Minibinder variants against a type II toxin-antitoxin system RelE/ParE family toxin

The target was a RelE/ParE family toxin from Methanococcus, with the sequence: MEIEEFLEIIKTLSKTNYELTEHFVHRLEERNFKFDELYNIIKTKKCKGIINQNSDTFKLYYEYDSKKDIILVIAYRFNKFYFISPIPQDSKRRTKHE

The starting binder was: MTLDEALRNAREIFRRALEKKGKSQGEIEKYMGMLNEKSEQIARAAEKVEKVEPEIEQDLKEETVIIRVNGKKVLFIDLKKGTVTASLNMSANQ

Here is the predicted structure of the unmutated complex.
Amino acid sequence: MEIEEFLEIIKTLSKTNYELTEHFVHRLEERNFKFDELYNIIKTKKCKGIINQNSDTFKLYYEYDSKKDIILVIAYRFNKFYFISPIPQDSKRRTKHE
Amino acid sequence: MTLDEALRNAREIFRRALEKKGKSQGEIEKYMGMLNEKSEQIARAAEKVEKVEPEIEQDLKEETVIIRVNGKKVLFIDLKKGTVTASLNMSANQ
Repeated sequence: MEIEEFLEIIKTLSKTNYELTEHFVHRLEERNFKFDELYNIIKTKKCKGIINQNSDTFKLYYEYDSKKDIILVIAYRFNKFYFISPIPQDSKRRTKHE
Repeated sequence: MTLDEALRNAREIFRRALEKKGKSQGEIEKYMGMLNEKSEQIARAAEKVEKVEPEIEQDLKEETVIIRVNGKKVLFIDLKKGTVTASLNMSANQ
């Protein structure tokens, strides 16, 4: 699956087609994020960028607030989205990601 | 993923961006020719590398595409300007 295809298919994210890994849940707690907030970001905000290294796993970049971005590592397998890792990033680093 | 897959994806993104800007078919083929030439150079350089771990990144705000091999930028496409830059340094021998 290529990055443009994933950008289309993530629009089908719903309350019934995802799973959170144990690692993702643990990182949410460490970073004081609520999944409902991240879910709403995906549904309502424009994706800033995407990285693909593996055939089924993608890093999506979103604005979280005025000071932070959030990187969501998500796999698409068996018609489900697997949330693998939330990675906070300072907004200043967004343009230096290259 | 393979380097060929990453390069194919970059070509698809670039062609679609040129079409969206209203470039003629002749102009598109000229721009795609430049990308194909750089892609061939990158692919040949990668034949000399024992381990090839590619990634593709698209910045949707700045409108760029980057391919990295082993963490090093080897291809940069500025989708706004229609420019293509390659770097053939992708081995662990630096």

All structures and binding outcomes described here were computed predictions, not measurements.

1. The first variant combined Ile13→Val and Ile66→Glu. Ile13, in the binder's first helix, lay against target Ile3 and Glu4, while Ile66, in its second strand, had no lasting target contact. Set against the starting design, the variant was predicted to bind about equally well, so the start remained the current lead. Val13 kept both contacts, suggesting that a smaller branched side chain sufficed. Elsewhere, binder Asn9 gained a hydrogen bond to the target's Ile3 backbone, binder Glu55 lost one to target Gln53, and binder Lys73 left target Glu98.

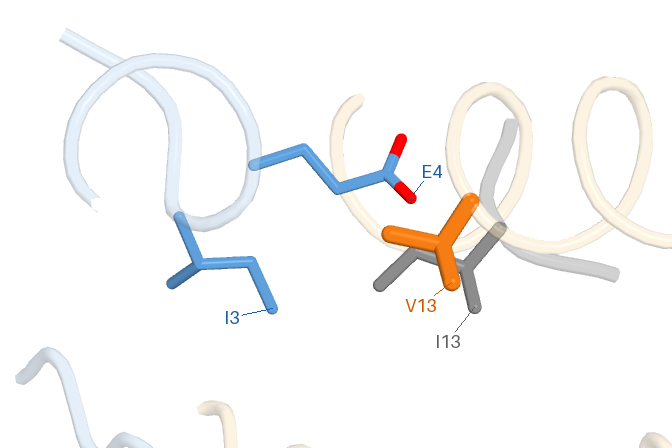
Ile13→Val beside target Ile3 and Glu4, with the old side chain gray, the new one orange and target residues blue. In every panel, a dashed line is a polar contact in that particular model; the discussion ignores those that don't recur across predictions.

2. Glu5→Ala changed a first-helix residue that had no consistent partner on the target. With it introduced, predicted affinity held roughly steady, and the mutation was not kept. Ala5 found no partner either. Binder Lys73 again lost its salt bridge to target Glu98, so that pairing probably contributed little.

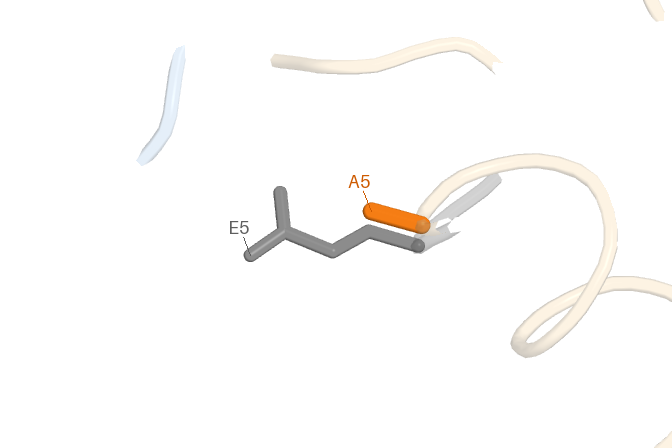
Glu5→Ala, with no target residue near enough to draw.

3. Ile56→Met was paired with Phe76→His. Ile56, in the binder's first strand, touched target Ile3 and made a backbone hydrogen bond with target Asn52; Phe76, in the third strand, did not steadily engage the target. The predicted verdict on binding was strongly unfavorable. The variant could not be placed reliably on the target. Methionine may have fitted less well than the strand-favoring isoleucine, or histidine may have disturbed the binder's own packing.

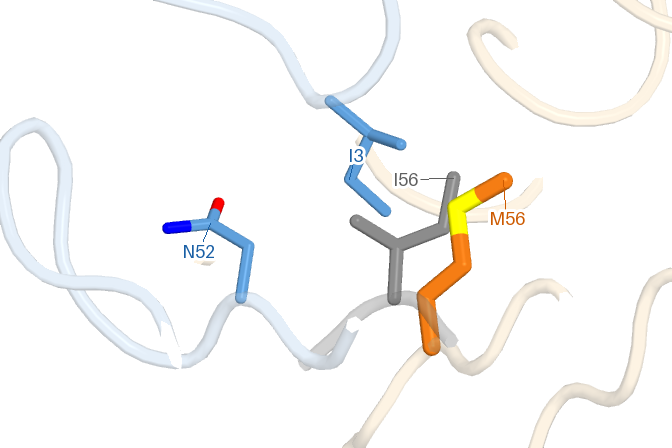
Ile56→Met with target Ile3 and Asn52.

4. Next came Arg16→Asn and Leu60→Trp. Arg16, in the first helix, formed a salt bridge with target Glu4. Leu60, in the loop after the first strand, nestled among target Leu7, Cys47, Lys48 and Gly49, its backbone hydrogen-bonded to that of Lys48. With both mutations made, the binder was expected to bind far worse. No trustworthy binding arrangement emerged. Loss of the positive charge and crowding by the large indole ring were both plausible causes.

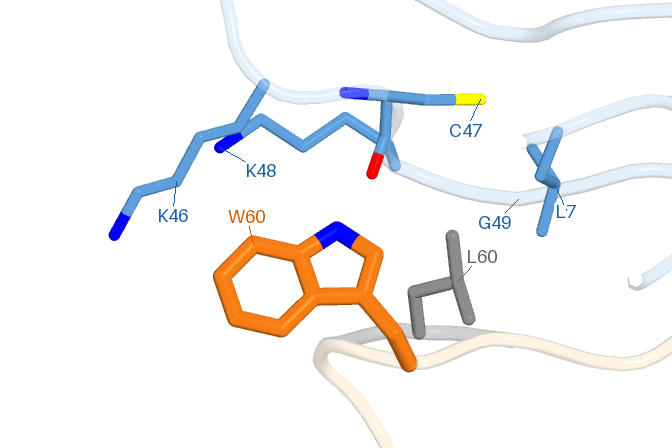
Leu60→Trp, laid onto the earlier design's pose, with target Leu7, Lys46, Cys47, Lys48 and Gly49.

5. Asn9→Lys replaced a first-helix residue that rested against target Glu2. Following this mutation, the modelled complex was far less stable. Lys9 formed a salt bridge with Glu2, but binder Ile13 lost touch with target Glu4, as did binder Lys73 with target Glu98. The longer side chain may have disturbed the helix's fit more than the charge pair could repay.

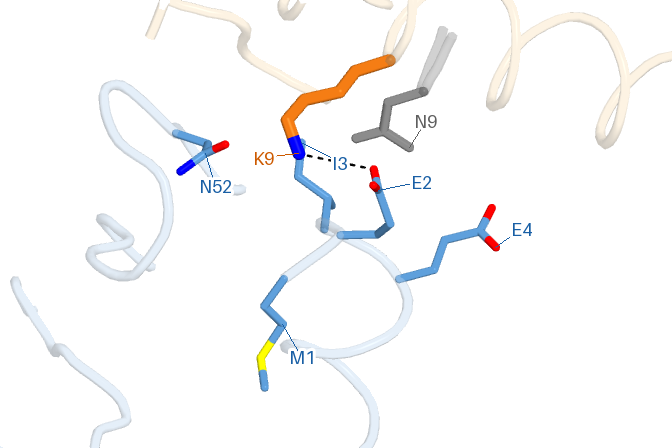
Asn9→Lys with target Met1, Glu2, Ile3, Glu4 and Asn52.

6. Lys61→Glu reversed the charge of a binder loop residue that only grazed target Lys48. Predicted binding improved, and this variant became the current lead. Glu61 now packed against Lys48. An acidic side chain probably suited this basic patch better than a lysine, which would be repelled by it.

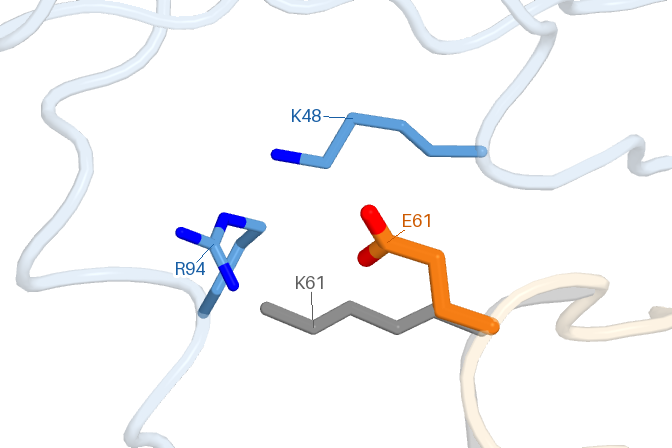
Lys61→Glu with target Lys48 and Arg94.

7. Arg8→Lys came with Glu55→Pro. In the first helix, Arg8 made a salt bridge with target Glu2; in the first strand, Glu55 touched and hydrogen-bonded to target Gln53. Compared with the current lead, this was a much weaker predicted binder. Its position on the target was uncertain. Proline lacks both glutamate's polar side chain and a backbone NH and may have distorted the strand, although Lys8 could also have contributed.

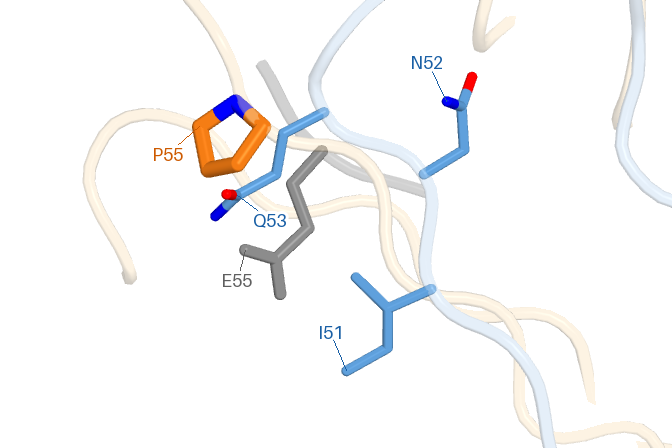
Glu55→Pro, laid onto the earlier design's pose, with target Ile51, Asn52 and Gln53.

8. Asn9→Lys and Leu60→His altered, respectively, the helix contact with target Glu2 and the loop contact with target Leu7 and Cys47 through Gly49. With both introduced, computed affinity fell sharply. No dependable model of the complex resulted. Lys9 had already been damaging alone, so the cost of a more polar ring at position 60 could not be separated out.

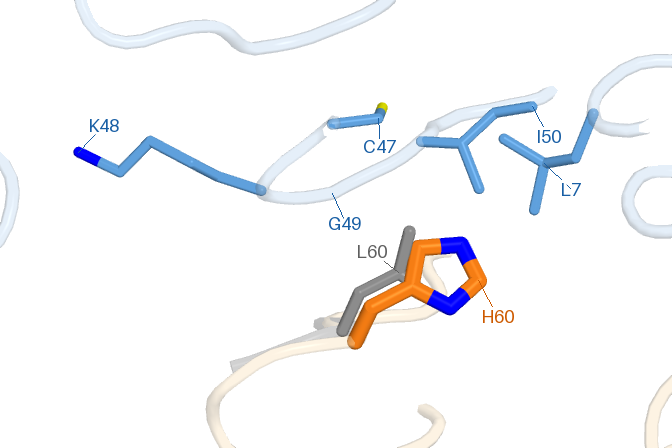
Leu60→His, laid onto the earlier design's pose, with target Leu7, Cys47, Lys48, Gly49 and Ile50.

9. Asn9→Ile, at the contact with target Glu2, was combined with Met90→Ala, in a binder loop without lasting target contacts. For this pair, the computed verdict was heavily unfavorable. Ile9 touched target Ile3 as well as Glu2, and Ala90 stayed unengaged. These contacts did not explain the loss.

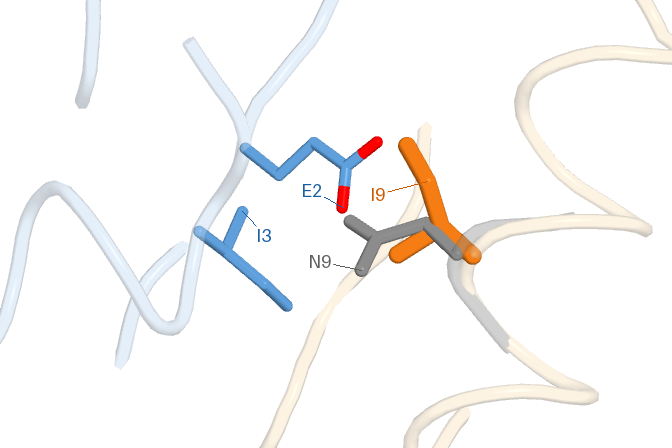
Asn9→Ile with target Glu2 and Ile3.

10. Arg8→Lys and Glu61→Trp changed the binder's salt-bridge partner for target Glu2 and its loop residue lying against target Lys48. With these made, the binder was predicted to bind worse. Lys8 had no steady hold on the target, whereas Trp61 stayed against Lys48 and hydrogen-bonded to the backbone of target Cys47. The lost salt bridge, the lost negative charge at position 61, or both may have been responsible.

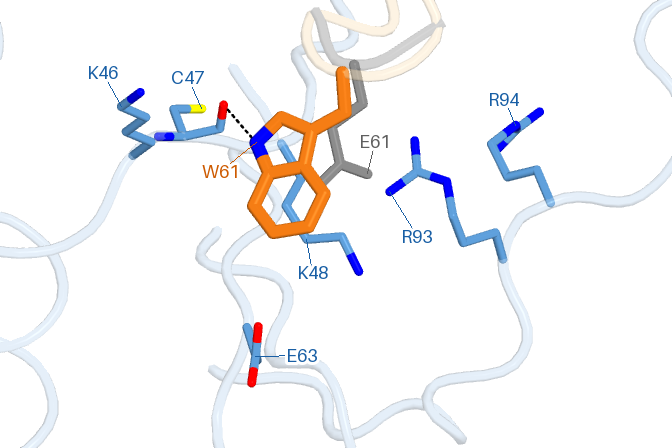
Glu61→Trp with target Lys46, Cys47, Lys48, Glu63, Arg93 and Arg94.

11. Glu12→Asp and Asp59→Glu changed side-chain length while preserving charge. Glu12, in the first helix, sat near the like-charged target Glu2, and Asp59, in the first strand, brushed target Lys48 and Gly49. Predicted binding suffered greatly. With no reliable placement of the binder, contacts could not show why such conservative mutations cost so much.

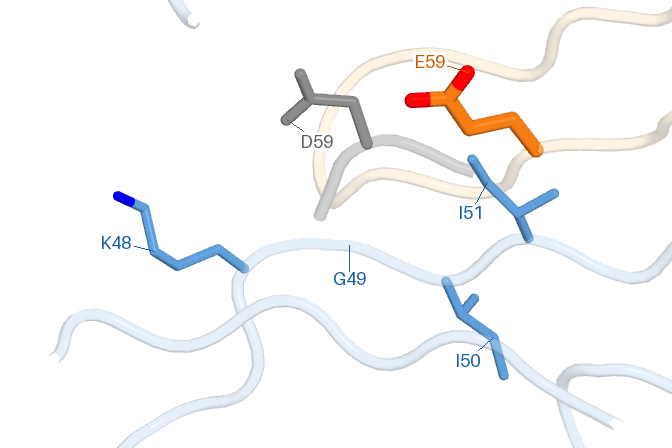
Asp59→Glu, laid onto the earlier design's pose, with target Lys48, Gly49, Ile50 and Ile51.

12. Asn9→Ile was then made alone, again replacing the side chain next to target Glu2. Set against the current lead, the variant was a far weaker binder in the prediction. Ile9 contacted target Glu2 and Ile3, but binder Glu12 now lay near the like-charged target Glu4, and binder Met1 came away from target Asn52 and Gln53. Isoleucine thus did harm without Met90→Ala, perhaps because its branched, nonpolar shape shifted how the helix sat.

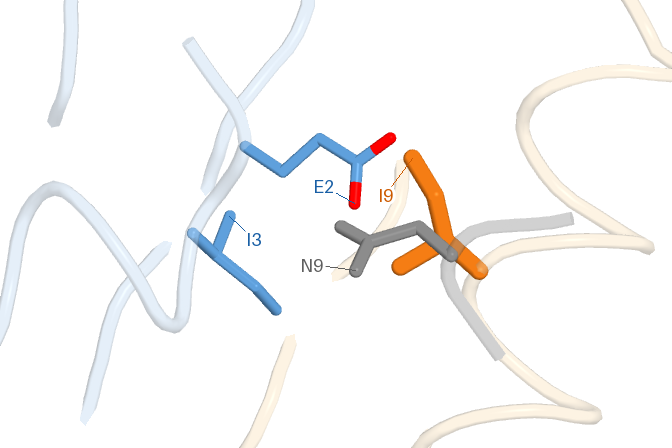
Asn9→Ile beside target Glu2 and Ile3.

13. Leu60→Lys was combined with Glu63→Gly. Leu60 occupied the patch formed by target Leu7 and Cys47 through Gly49, while binder Glu63, in the second strand, had no regular target contact. Following these mutations, the predicted complex was much less stable, and its geometry was unresolved. A charge probably suited leucine's largely nonpolar site poorly, though glycine might also have loosened the strand.

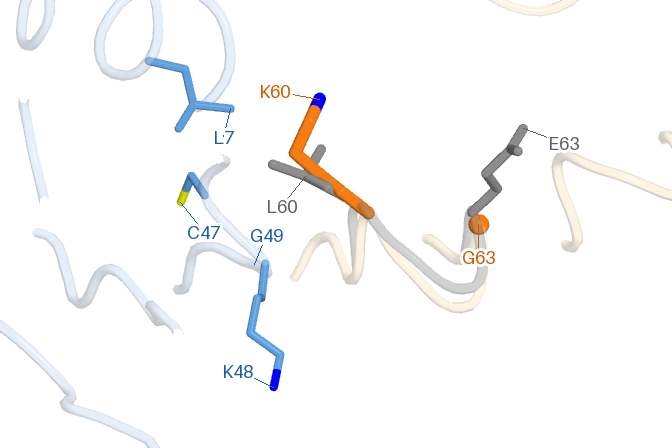
Leu60→Lys and Glu63→Gly with target Leu7, Cys47, Lys48 and Gly49.

14. Glu57→Tyr and Gln58→Tyr changed neighbors in the first strand. Glu57 touched target Ile51, and Gln58 made a backbone hydrogen bond with target Ile50. With the tyrosines introduced, predicted affinity rose, and both joined Glu61 in the current lead. Tyr57 spread across target Gly49, Ile50 and Ile51, while Tyr58 kept the backbone bond and reached target Ile3. Binder Glu61 gained a backbone hydrogen bond with target Lys48, although binder Ile13 and Leu60 lost contact with target Ile3 and Gly49, respectively. The rings probably helped by covering nonpolar surface around the paired strands, but neither was tested alone.

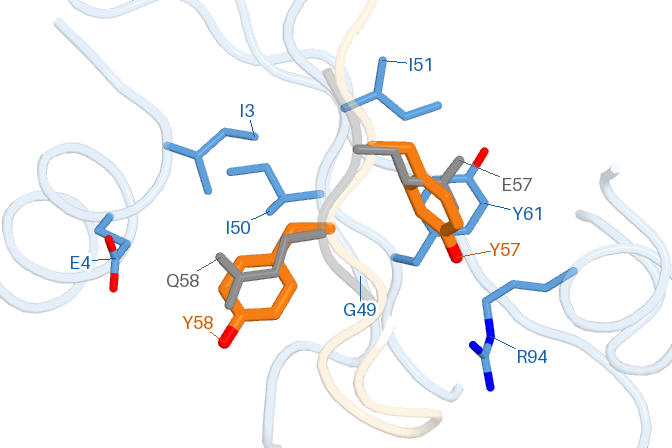
Glu57→Tyr and Gln58→Tyr with target Ile3, Glu4, Gly49, Ile50, Ile51, Tyr61 and Arg94.

15. Asn9→Tyr put an aromatic ring at the helix position adjoining target Glu2. Here the predicted verdict was strongly unfavorable. Tyr9 lay instead against target Asn52 and Gln53 and hydrogen-bonded to the backbone from Asn52 to Asn54. Binder Leu60 regained target Gly49, and binder Glu61 formed a salt bridge with target Lys48. These gains did not account for the result; like lysine and isoleucine, tyrosine may have been a poor fit where a small polar residue had sat.

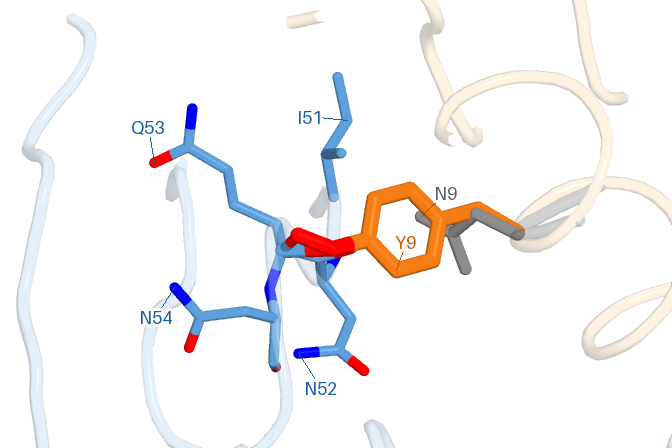
Asn9→Tyr, with the old binder laid onto the new pose, beside target Ile51, Asn52, Gln53 and Asn54.

16. Glu12→Ser and Lys20→Arg both lay in the first helix, where Glu12 was close to the acidic target Glu2 and Lys20 had no stable target partner. With both made, the binder was expected to bind better, and it became the current lead. Ser12 only skimmed target Glu2 and Glu4, and Arg20 formed a salt bridge with Glu4. Binder Ile66 gained contact with target His97, while binder Met1 lost its backbone hydrogen bond to target Gln53. Relief of repulsion, the added charge pair, or both could explain the gain.

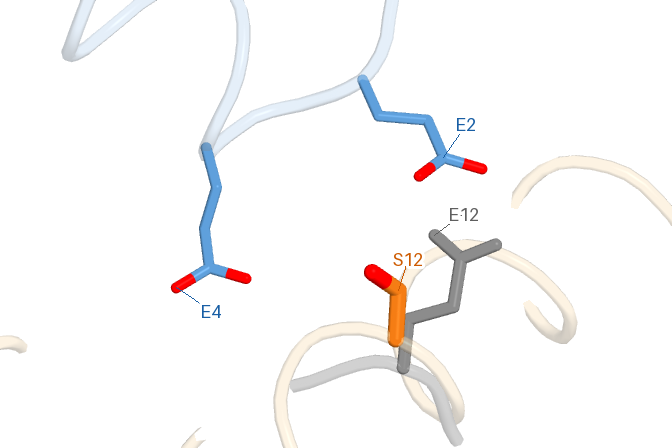
Glu12→Ser with target Glu2 and Glu4.

17. Ile56→Met was paired with Glu61→Asp. Ile56 lay against target Ile3 and Asn52, bonding to the latter's backbone. Glu61 touched target Lys48, bonded to its backbone and formed a salt bridge with target Arg94. Modelled binding suffered badly. Both backbone bonds survived, and Asp61 made salt bridges with target Lys46, Lys48 and Arg94, but Met56 packed only against Ile3. Binder Asn9 and Arg68 also lost hydrogen bonds to the backbones of target Ile3 and Glu98, respectively. Its presence in variant 3 made methionine a plausible cause, though it was never isolated.

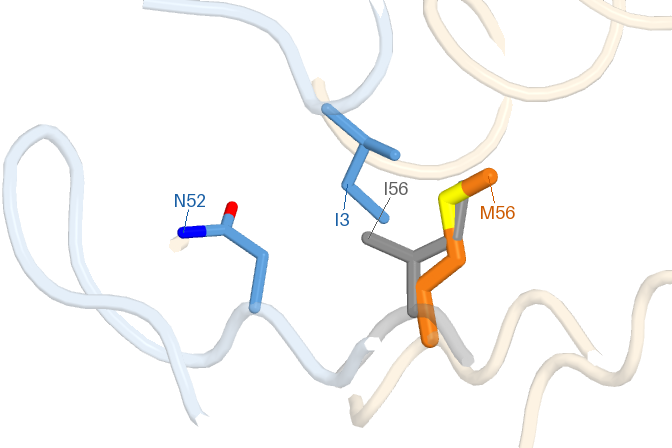
Ile56→Met beside target Ile3 and Asn52.

The best design overall was variant 16, carrying Glu12→Ser, Lys20→Arg, Glu57→Tyr, Gln58→Tyr and Lys61→Glu. It was predicted to bind far better than the start, with a confidently modelled interface.

Its sequence was: MTLDEALRNARSIFRRALERKGKSQGEIEKYMGMLNEKSEQIARAAEKVEKVEPEIYYDLEEETVIIRVNGKKVLFIDLKKGTVTASLNMSANQ

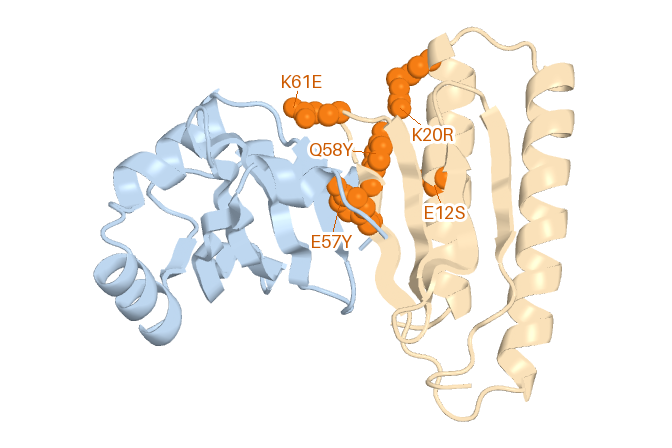
The whole final complex, with the target pale blue, the binder pale orange and side chains that differ from the start as orange spheres.

The predictions favored a binder whose residues 56 to 61 paired, backbone to backbone, with the target strand from Lys48 to Asn52. Along that stretch they favored isoleucine at 56, tyrosines at 57 and 58 over the target's isoleucines, leucine at 60 against target Leu7 and Cys47, and Asp59 and Glu61 facing the basic patch around target Lys48 and Arg94. On the binder's first helix, they favored arginines at 16 and 20 for target Glu4, a small neutral residue at 12, and asparagine at 9 beside target Glu2 and the Ile3 backbone.

The clearest thing to avoid was lysine, isoleucine or tyrosine at binder position 9, since each sharply lowered predicted binding despite making new contacts. Replacing Arg8, Glu55, Ile56 or Leu60 was also disfavored, though that evidence came only from paired mutations.